User: The target is a bacterial DUF3291 domain-containing protein.

Target sequence: MSYISITGLKPKGIIGFFRFWRFAIPSFEQAKKAKGIQFCEVKRIQGHQCTLTVWESRDAMLDFMRSGVHLKAMKSFRRIATGRTFGYESESIPTWAEAFKLLQEKGKYY

Starting nanobody, numbered sequentially along the chain: QVQLVESGGGLVQAGGSLRLSCAASGITVSFASMAWYRQDPGKQRALVARILTWGTIIYDDSVKGRFTISRDNAKNTVHLQMNSLKPEDTAVYYCNAISAETRRLYWGQGTQVTVSS

Folding the sequences together gives this model.
């Protein structure tokens, strides 16, 4: 059983777009080598920059979320993007259509 | 149908080496996150090594410097080179795949590794 995390960020305007990538790149690079990471995909859907990650456990995902690099990025994202996140346990990975629907219907703003 | 077949396990003396292989069919190893897990009796499977689709390799701390995971895309196979084996490395080793193509997680049947002192 793995933990699926889906995150979607919609940058605020063109300036938010450039600021988003200044913080997003270091956070993505940290996630790609985080303890417990199993899988990572990204996709842009209807103006949202979406990330799907698969983790060994929910605790592994939470440890990454609390890391200094990711925590600093999260604080900056709130000023320059609207963001939602949703996570659950599964033996399969959602399609992007399913993942985006879960974000829209069940995602928590942060 | 997707199948992961492990081979290369067996009995070896402490300090020795083994090379595990995981032959995949039905998925492409270069489009999958591939891993080796171990299972001790009565315990959950624990990660030993993972090679991610973008090339990053993650090792459990207990095997760093001794084990090497690698991917052979031409043969659609993943290997675990196990050097400097210790009795505590004794376990059943499982191949694991997370396929971007099929969007499913897969497990092999396991291969026994036994390290005698």
């Amino acid at each position: 059983m793995s933990y699926i995390s889906i995150t979607g960020l919609k940058p605020k305007g063109i300036i938010g777009f450039f600021r988003f990538w200044r913080f997003a790149i270091p956070s993505f690079e940290q996630a790609k080598k985080a303890k417990g990471i199993q899988f990572c995909e990204v996709k842009r859907i209807q103006g949202h920059q979406c990330t799907l990650t698969v983790w060994e456990s929910r605790d592994a995902m939470l440890d990454f979320m609390r890391s200094g690099v990711h925590l600093k990025a999260m604080k900056s994202f709130r000023r320059i993007a609207t963001g939602r996140t949703f996570g659950y346990e599964s033996e399969s990975i959602p399609t992007w259509a399913e993942a985006f629907k879960l974000l829209q219907e069940k995602g928590k703003y942060y | 149908q997707v199948q992961l077949v492990e081979s290369g396990g067996g009995l070896v003396q402490a300090g020795g080496s083994l090379r595990l292989s995981c032959a995949a069919s039905g998925i492409t190893v270069s489009f999958a996150s591939m891993a080796w897990y171990r299972q001790d009796p009565g315990k959950q499977r624990a990660l030993v090594a993972r090679i991610l689709t973008w090339g990053t390799i993650i090792y459990d701390d207990s095997v760093k410097g001794r084990f090497t995971i690698s991917r052979d895309n031409a043969k659609n196979t993943v290997h675990l080179q196990m050097n400097s084996l210790k009795p505590e490395d004794t376990a059943v080793y499982y191949c694991n795949a997370i396929s971007a193509e099929t969007r499913r997680l897969y497990w092999g049947q396991g291969t026994q590794v036994t390290v005698s002192s």

Model: All structures and effects discussed here come from computational prediction and evaluation of the interface, not from measurement.

User: The nanobody's Arg103, in CDR3, forms a salt bridge with the target's Glu41, hydrogen-bonds to the backbone of Ile93 and Pro94, and lies against Ile93, Pro94 and Thr95. What does Arg103Ile do?

Model: Predicted affinity falls sharply, so the starting design remains the reference. The mutant cannot be placed reliably on the target, leaving its contacts unknown. A short, branched hydrocarbon presumably cannot replace arginine's reach and polar bonds.

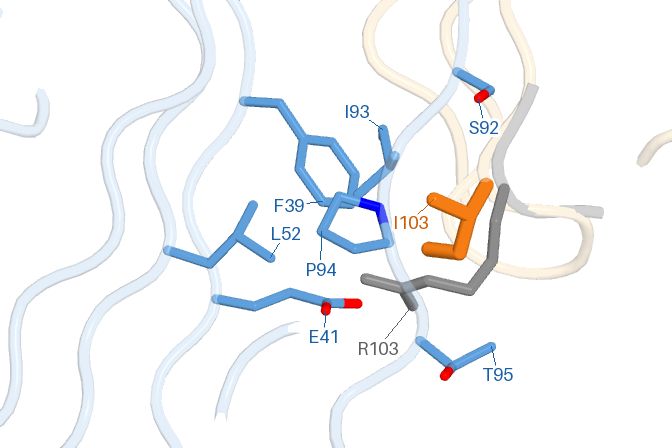
Arg103Ile, overlaid on the earlier pose near target Glu41, Ile93 and Pro94, with the old side chain gray, the new one orange and target residues blue. Here and below, any dashes link polar atoms that lie close in one sampled model; the description keeps to bonds found in a majority of the models.

User: Leu105, also in CDR3, touches the target's Glu91 and Ser92 and shares a backbone hydrogen bond with Glu91. How does Leu105Phe compare?

Model: It is predicted to stabilize the complex and becomes the reference. Phe105 still touches Glu91 and Ser92 and now reaches the target's Ser2 and Ile93. The backbone bond is lost, but the ring's broader packing probably more than compensates.

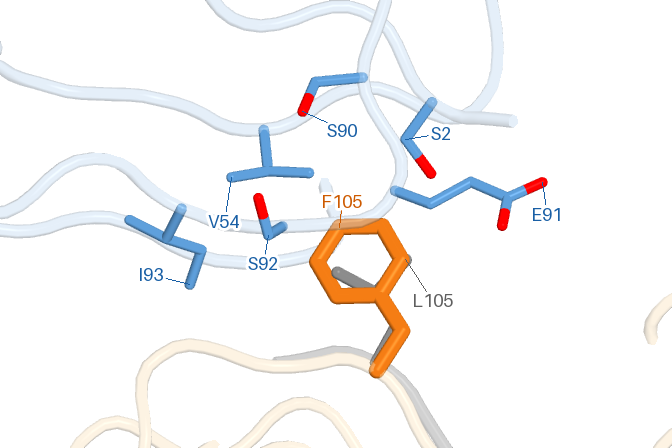
Leu105Phe beside target Ser2, Glu91, Ser92 and Ile93.

User: In this reference, Arg103 keeps its salt bridge and backbone bonds and rests against the target's Ile93. What about Arg103Tyr?

Model: This mutant is far inferior by the score. Tyr103 hydrogen-bonds to Glu41 and lies against the target's Glu41, Ile93 and Trp96. A neutral hydroxyl and added packing apparently cannot make up for the lost salt bridge and backbone bonds.

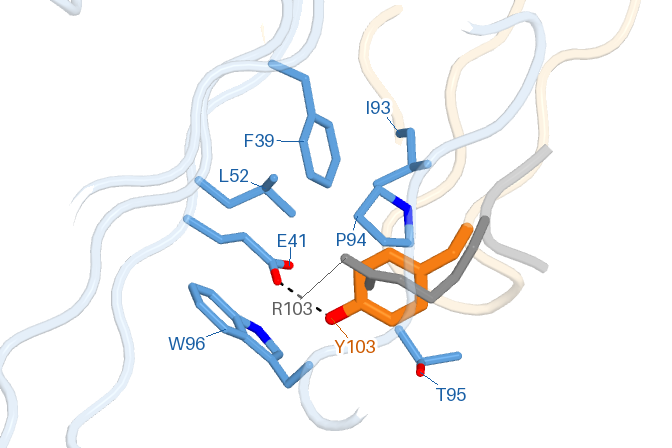
Arg103Tyr with target Glu41, Ile93 and Trp96.

User: The nanobody's Phe105 contacts the target's Ser2, Glu91, Ser92 and Ile93. What happens with Phe105Tyr?

Model: Predicted affinity decreases, and phenylalanine stays. Tyr105 gains a hydrogen bond to Ser2 and still touches Ser2, Glu91 and Ser92, but loses Ile93. Leucine also misses Ile93, which suggests that this hydrophobic contact is worth more than the added polar bond.

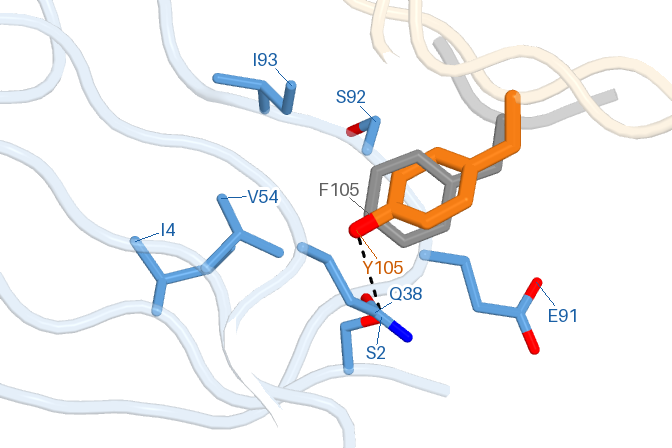
Phe105Tyr among target Ser2, Glu91, Ser92 and Ile93.

User: Arg50, in the nanobody's CDR2, leans against the target's Gln38. What is the effect of Arg50Asp?

Model: The substitution is expected to reduce affinity greatly. Asp50 only grazes the target's Ile37, which the nanobody's Trp54 now also contacts. Aspartate is probably too short to reach Gln38, and the charge reversal may add to the cost.

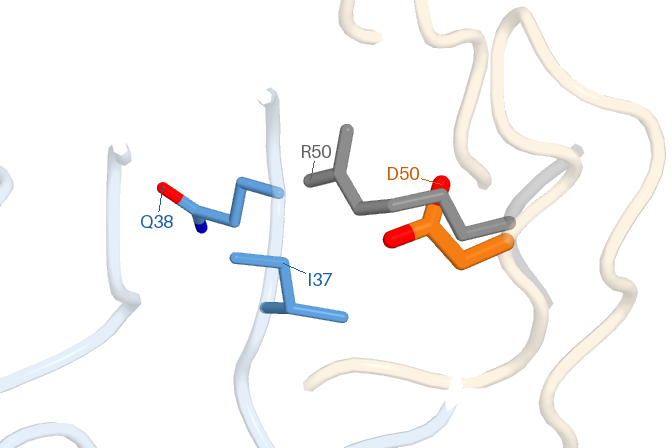
Arg50Asp near target Ile37 and Gln38.

User: Back at Arg103, with its bonds to the target's Glu41, Ile93 and Pro94, how does Arg103Phe fare?

Model: It is predicted to destabilize the complex severely. Phe103 nestles among the target's Phe39, Glu41, Leu52, Ile93 and Trp96 but makes none of arginine's polar bonds. Elsewhere on the nanobody, Ala100 gains contact with Glu41 and Tyr37 loses its hydrogen bond to the target's Gln38. Even extensive packing seems a poor exchange for those bonds.

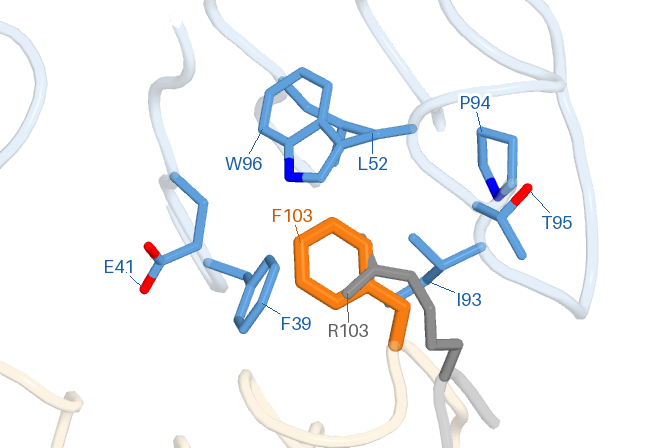
Arg103Phe with target Phe39, Glu41, Leu52, Ile93 and Trp96.

User: And Arg103Met, which puts a flexible, uncharged chain in place of the arginine paired with the target's Glu41?

Model: Predicted affinity is much lower. Met103 touches the target's Phe39, Ile93 and Trp96, without the salt bridge or backbone bonds. Other nanobody contacts shift: Trp54 trades the target's Phe39 for Ile37, Ala100 meets Glu41, and Ile98 loses Ile93. Length and flexibility appear insufficient without a polar tip.

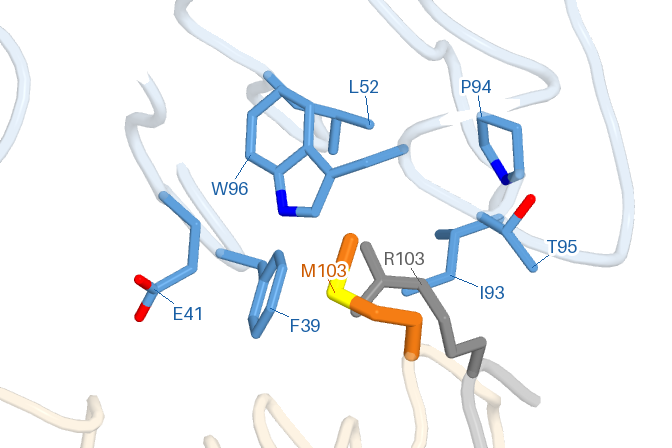
Arg103Met beside target Phe39, Glu41, Ile93 and Trp96.

User: What does Arg103Asp do, reversing the charge that faces the target's Glu41?

Model: By the score, it is greatly inferior to the reference. The prediction yields no dependable binding geometry, so any explanation is tentative. Aspartate cannot form the salt bridge and might be repelled by Glu41.

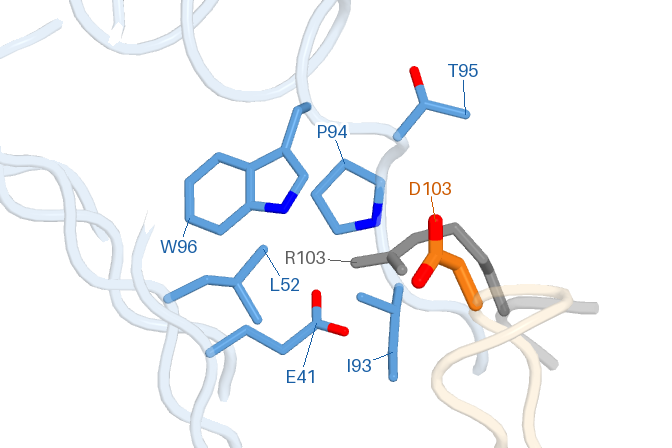
Arg103Asp with target Glu41, Ile93 and Pro94.

User: Arg103Asn puts a small, neutral amide where arginine bonds to the target's Glu41, Ile93 and Pro94. What is predicted?

Model: A large drop in predicted affinity follows. Asn103 retains only a packing contact with Ile93. Although it can donate hydrogen bonds, it is probably too short to reach arginine's partners.

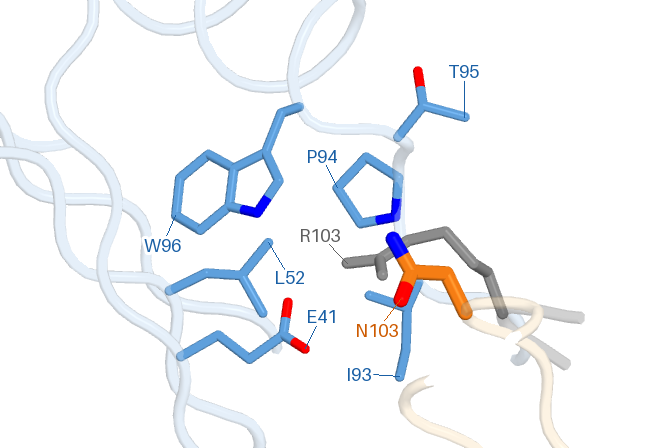
Arg103Asn near target Glu41, Ile93 and Pro94.

User: How about Arg103Thr, replacing that same salt-bridging arginine with a branched, hydroxyl-bearing residue?

Model: This is expected to reduce affinity substantially, and how the mutant would sit on the target is uncertain. As with isoleucine, a short side chain branched near the backbone seems unsuited to spanning the gap to the target's Glu41.

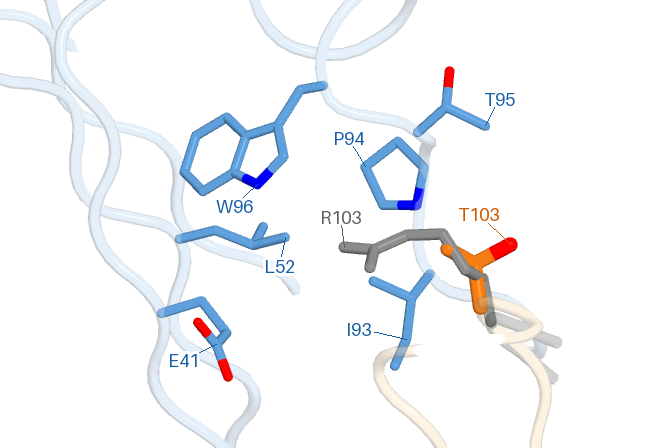
Arg103Thr alongside target Glu41, Ile93 and Pro94.

User: Ile98, in the nanobody's CDR3, sits against the target's Gln38, Phe39 and Ile93. What comes of Ile98Tyr?

Model: The substitution is predicted to destabilize the complex. Tyr98 hydrogen-bonds to the target's Ser2 and Gln38 and touches Gln38, Phe39 and Val54. However, it gives up Ile93, and the nanobody's Tyr37 loses its bond to Gln38. As at position 105, new hydroxyl bonds may not repay lost hydrophobic contact with Ile93.

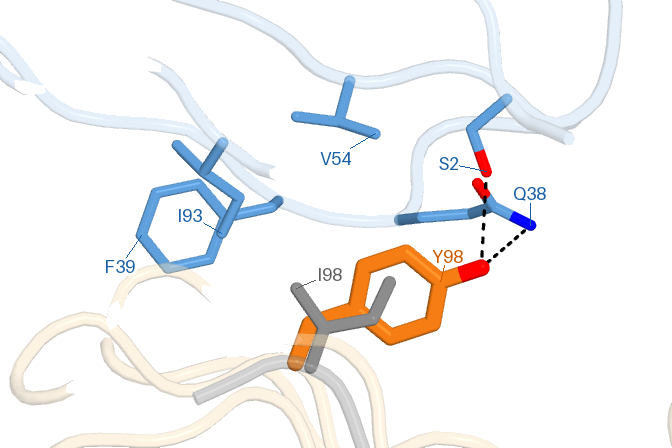
Ile98Tyr among target Ser2, Gln38, Phe39, Val54 and Ile93.

User: Arg103Lys keeps a positive charge where arginine engages the target's Glu41, Ile93 and Pro94. How does it compare?

Model: Predicted affinity is lower, though the loss is smaller than with the preceding substitutions at this position. Lys103 preserves the Glu41 salt bridge and both the backbone bond and the packing with Ile93. The bond to Pro94 is missing, probably because lysine's single amino group cannot bridge partners as arginine's broad guanidinium does.

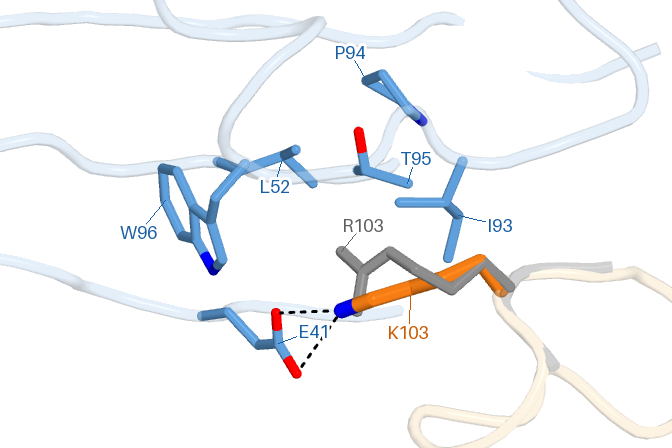
Arg103Lys with target Glu41, Ile93 and Pro94.

User: Trp54, in the nanobody's CDR2, covers the target's Lys32, Phe39 and Cys40. What does Trp54Asp do?

Model: It is expected to enhance affinity, and this mutant, which also carries Phe105, becomes the reference. Asp54 gives up the ring's packing and forms a salt bridge with Lys32. On the nanobody, Arg50 gains a hydrogen bond to the backbone of the target's Gln38, Leu52 moves from Gln38 to Lys32, and Tyr37 loses its Gln38 bond. Pairing with the lysine's charge seems more useful than covering it, though the neighboring adjustments may contribute.

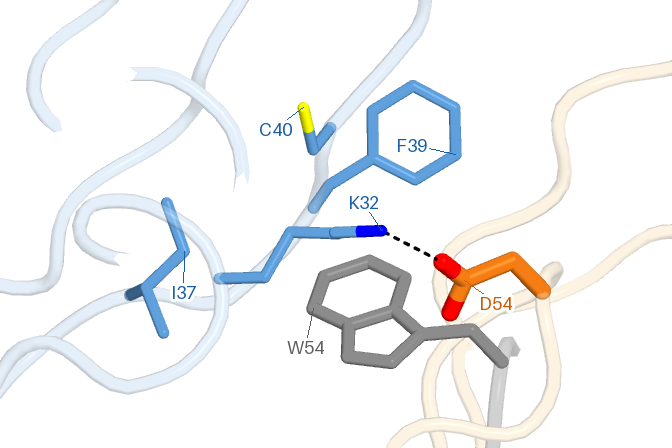
Trp54Asp beside target Lys32, Phe39 and Cys40.

User: With Asp54 in place, Arg103 still bonds to the target's Glu41, Ile93 and Pro94. What happens with Arg103Pro?

Model: Predicted affinity decreases steeply. Pro103 touches the target's Ile93 and Thr95, but has neither a charge nor a backbone NH to donate, and all of arginine's bonds vanish. The nanobody's Thr53 now hydrogen-bonds to Glu41, Phe105 meets the target's Val54, and Asp54 comes close to the like-charged target Glu29. These changes suggest a shifted, less favorable fit.

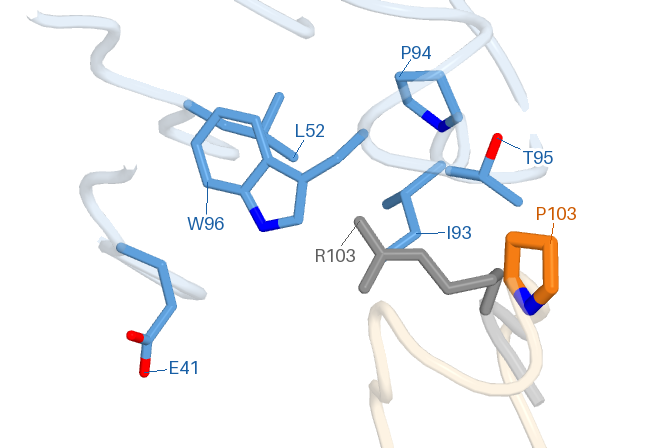
Arg103Pro near target Glu41, Ile93 and Thr95.

User: The nanobody's Arg50 now both touches the target's Gln38 and hydrogen-bonds to its backbone. What about Arg50Tyr?

Model: The mutant is markedly inferior by the score. Tyr50 instead lies against the target's Ile37 and bonds to that residue's backbone. Elsewhere on the nanobody, Ser33 meets the target's Phe39, Ile58 meets Lys33, and Tyr37 regains its Gln38 bond. Both aspartate and tyrosine abandon Gln38 and remove the positive charge, so either feature may underlie arginine's advantage.

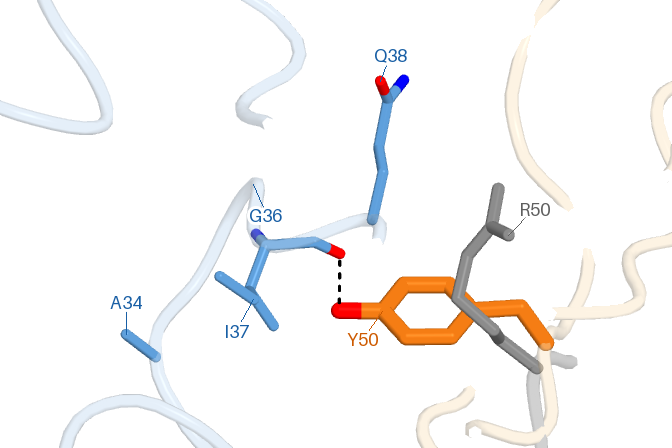
Arg50Tyr with target Ile37 and Gln38.

User: Arg103Gln offers a fairly long, neutral, polar side chain in place of arginine's links to the target's Glu41, Ile93 and Pro94. How does it fare?

Model: It is predicted to destabilize the complex, though less severely than proline. Gln103 keeps the backbone bond with Ile93 and touches the target's Ile93 and Thr95, but loses the salt bridge and the Pro94 bond. Lysine also keeps the Ile93 bond and avoids a large loss, hinting that this backbone pairing matters in its own right.

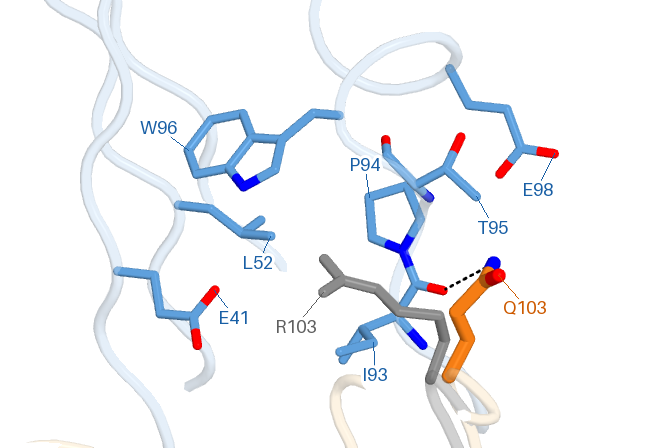
Arg103Gln beside target Glu41, Ile93, Pro94 and Thr95.

User: What does Arg103Lys do in the Asp54 reference, where arginine has those same target partners?

Model: Again, predicted affinity decreases, so arginine stays. Lys103 keeps the Glu41 salt bridge and its backbone bond and packing with Ile93, but not the Pro94 bond. Seeing this in both backgrounds supports the idea that charge supplies only part of arginine's contribution.

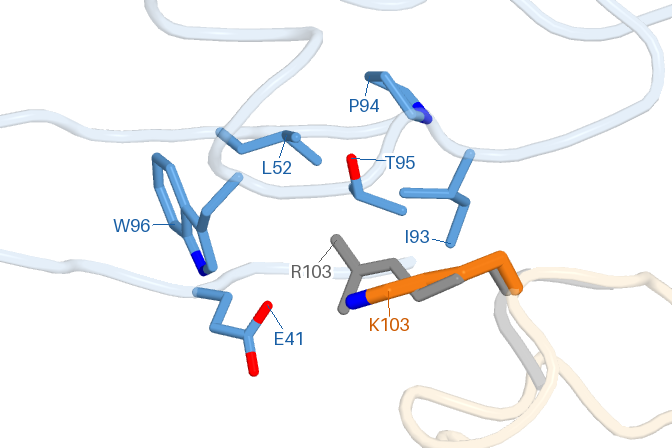
Arg103Lys in the Asp54 background, with target Glu41, Ile93 and Pro94.

User: Which design is best overall?

Model: The nanobody carrying Leu105Phe and Trp54Asp is best. Its predicted affinity is much higher than the starting design's, and its interface is modelled with confidence.

Final sequence: QVQLVESGGGLVQAGGSLRLSCAASGITVSFASMAWYRQDPGKQRALVARILTDGTIIYDDSVKGRFTISRDNAKNTVHLQMNSLKPEDTAVYYCNAISAETRRFYWGQGTQVTVSS

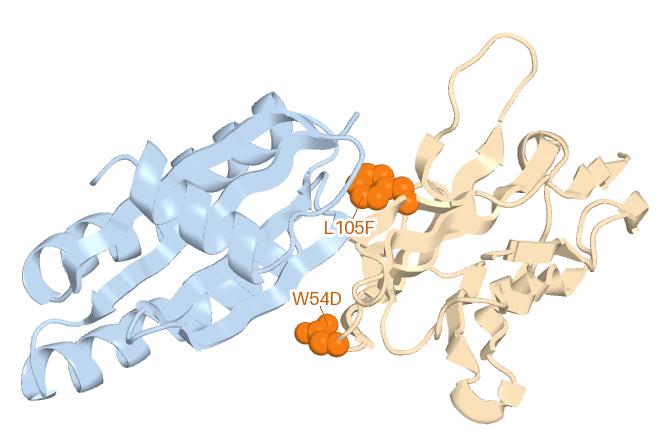
The whole final complex, with the target pale blue, the nanobody pale orange and the substituted side chains Asp54 and Phe105 as orange spheres.

User: What does this target want from a binder?

Model: The predictions favor charged anchors combined with hydrophobic packing around the target's Phe39 and Ile93. In CDR3, they favor arginine at 103, which pairs with the target's Glu41 while bonding to the backbone of Ile93 and Pro94. Phenylalanine at 105 and isoleucine at 98 supply nonpolar contact with Ile93.

In CDR2, they favor aspartate at 54, opposite the target's Lys32, and arginine at 50, against Gln38. The nanobody's Ser33 bonds to the Gln38 backbone, Leu52 touches Lys32 and Ala100 touches Phe39, but these positions are untested.

The predictions disfavor replacing either arginine. At 103, lysine and glutamine cost least, while short, hydrophobic or aromatic residues and proline cost far more. They also disfavor tyrosine at 98 or 105, where gaining hydrogen bonds comes with losing contact with the target's Ile93.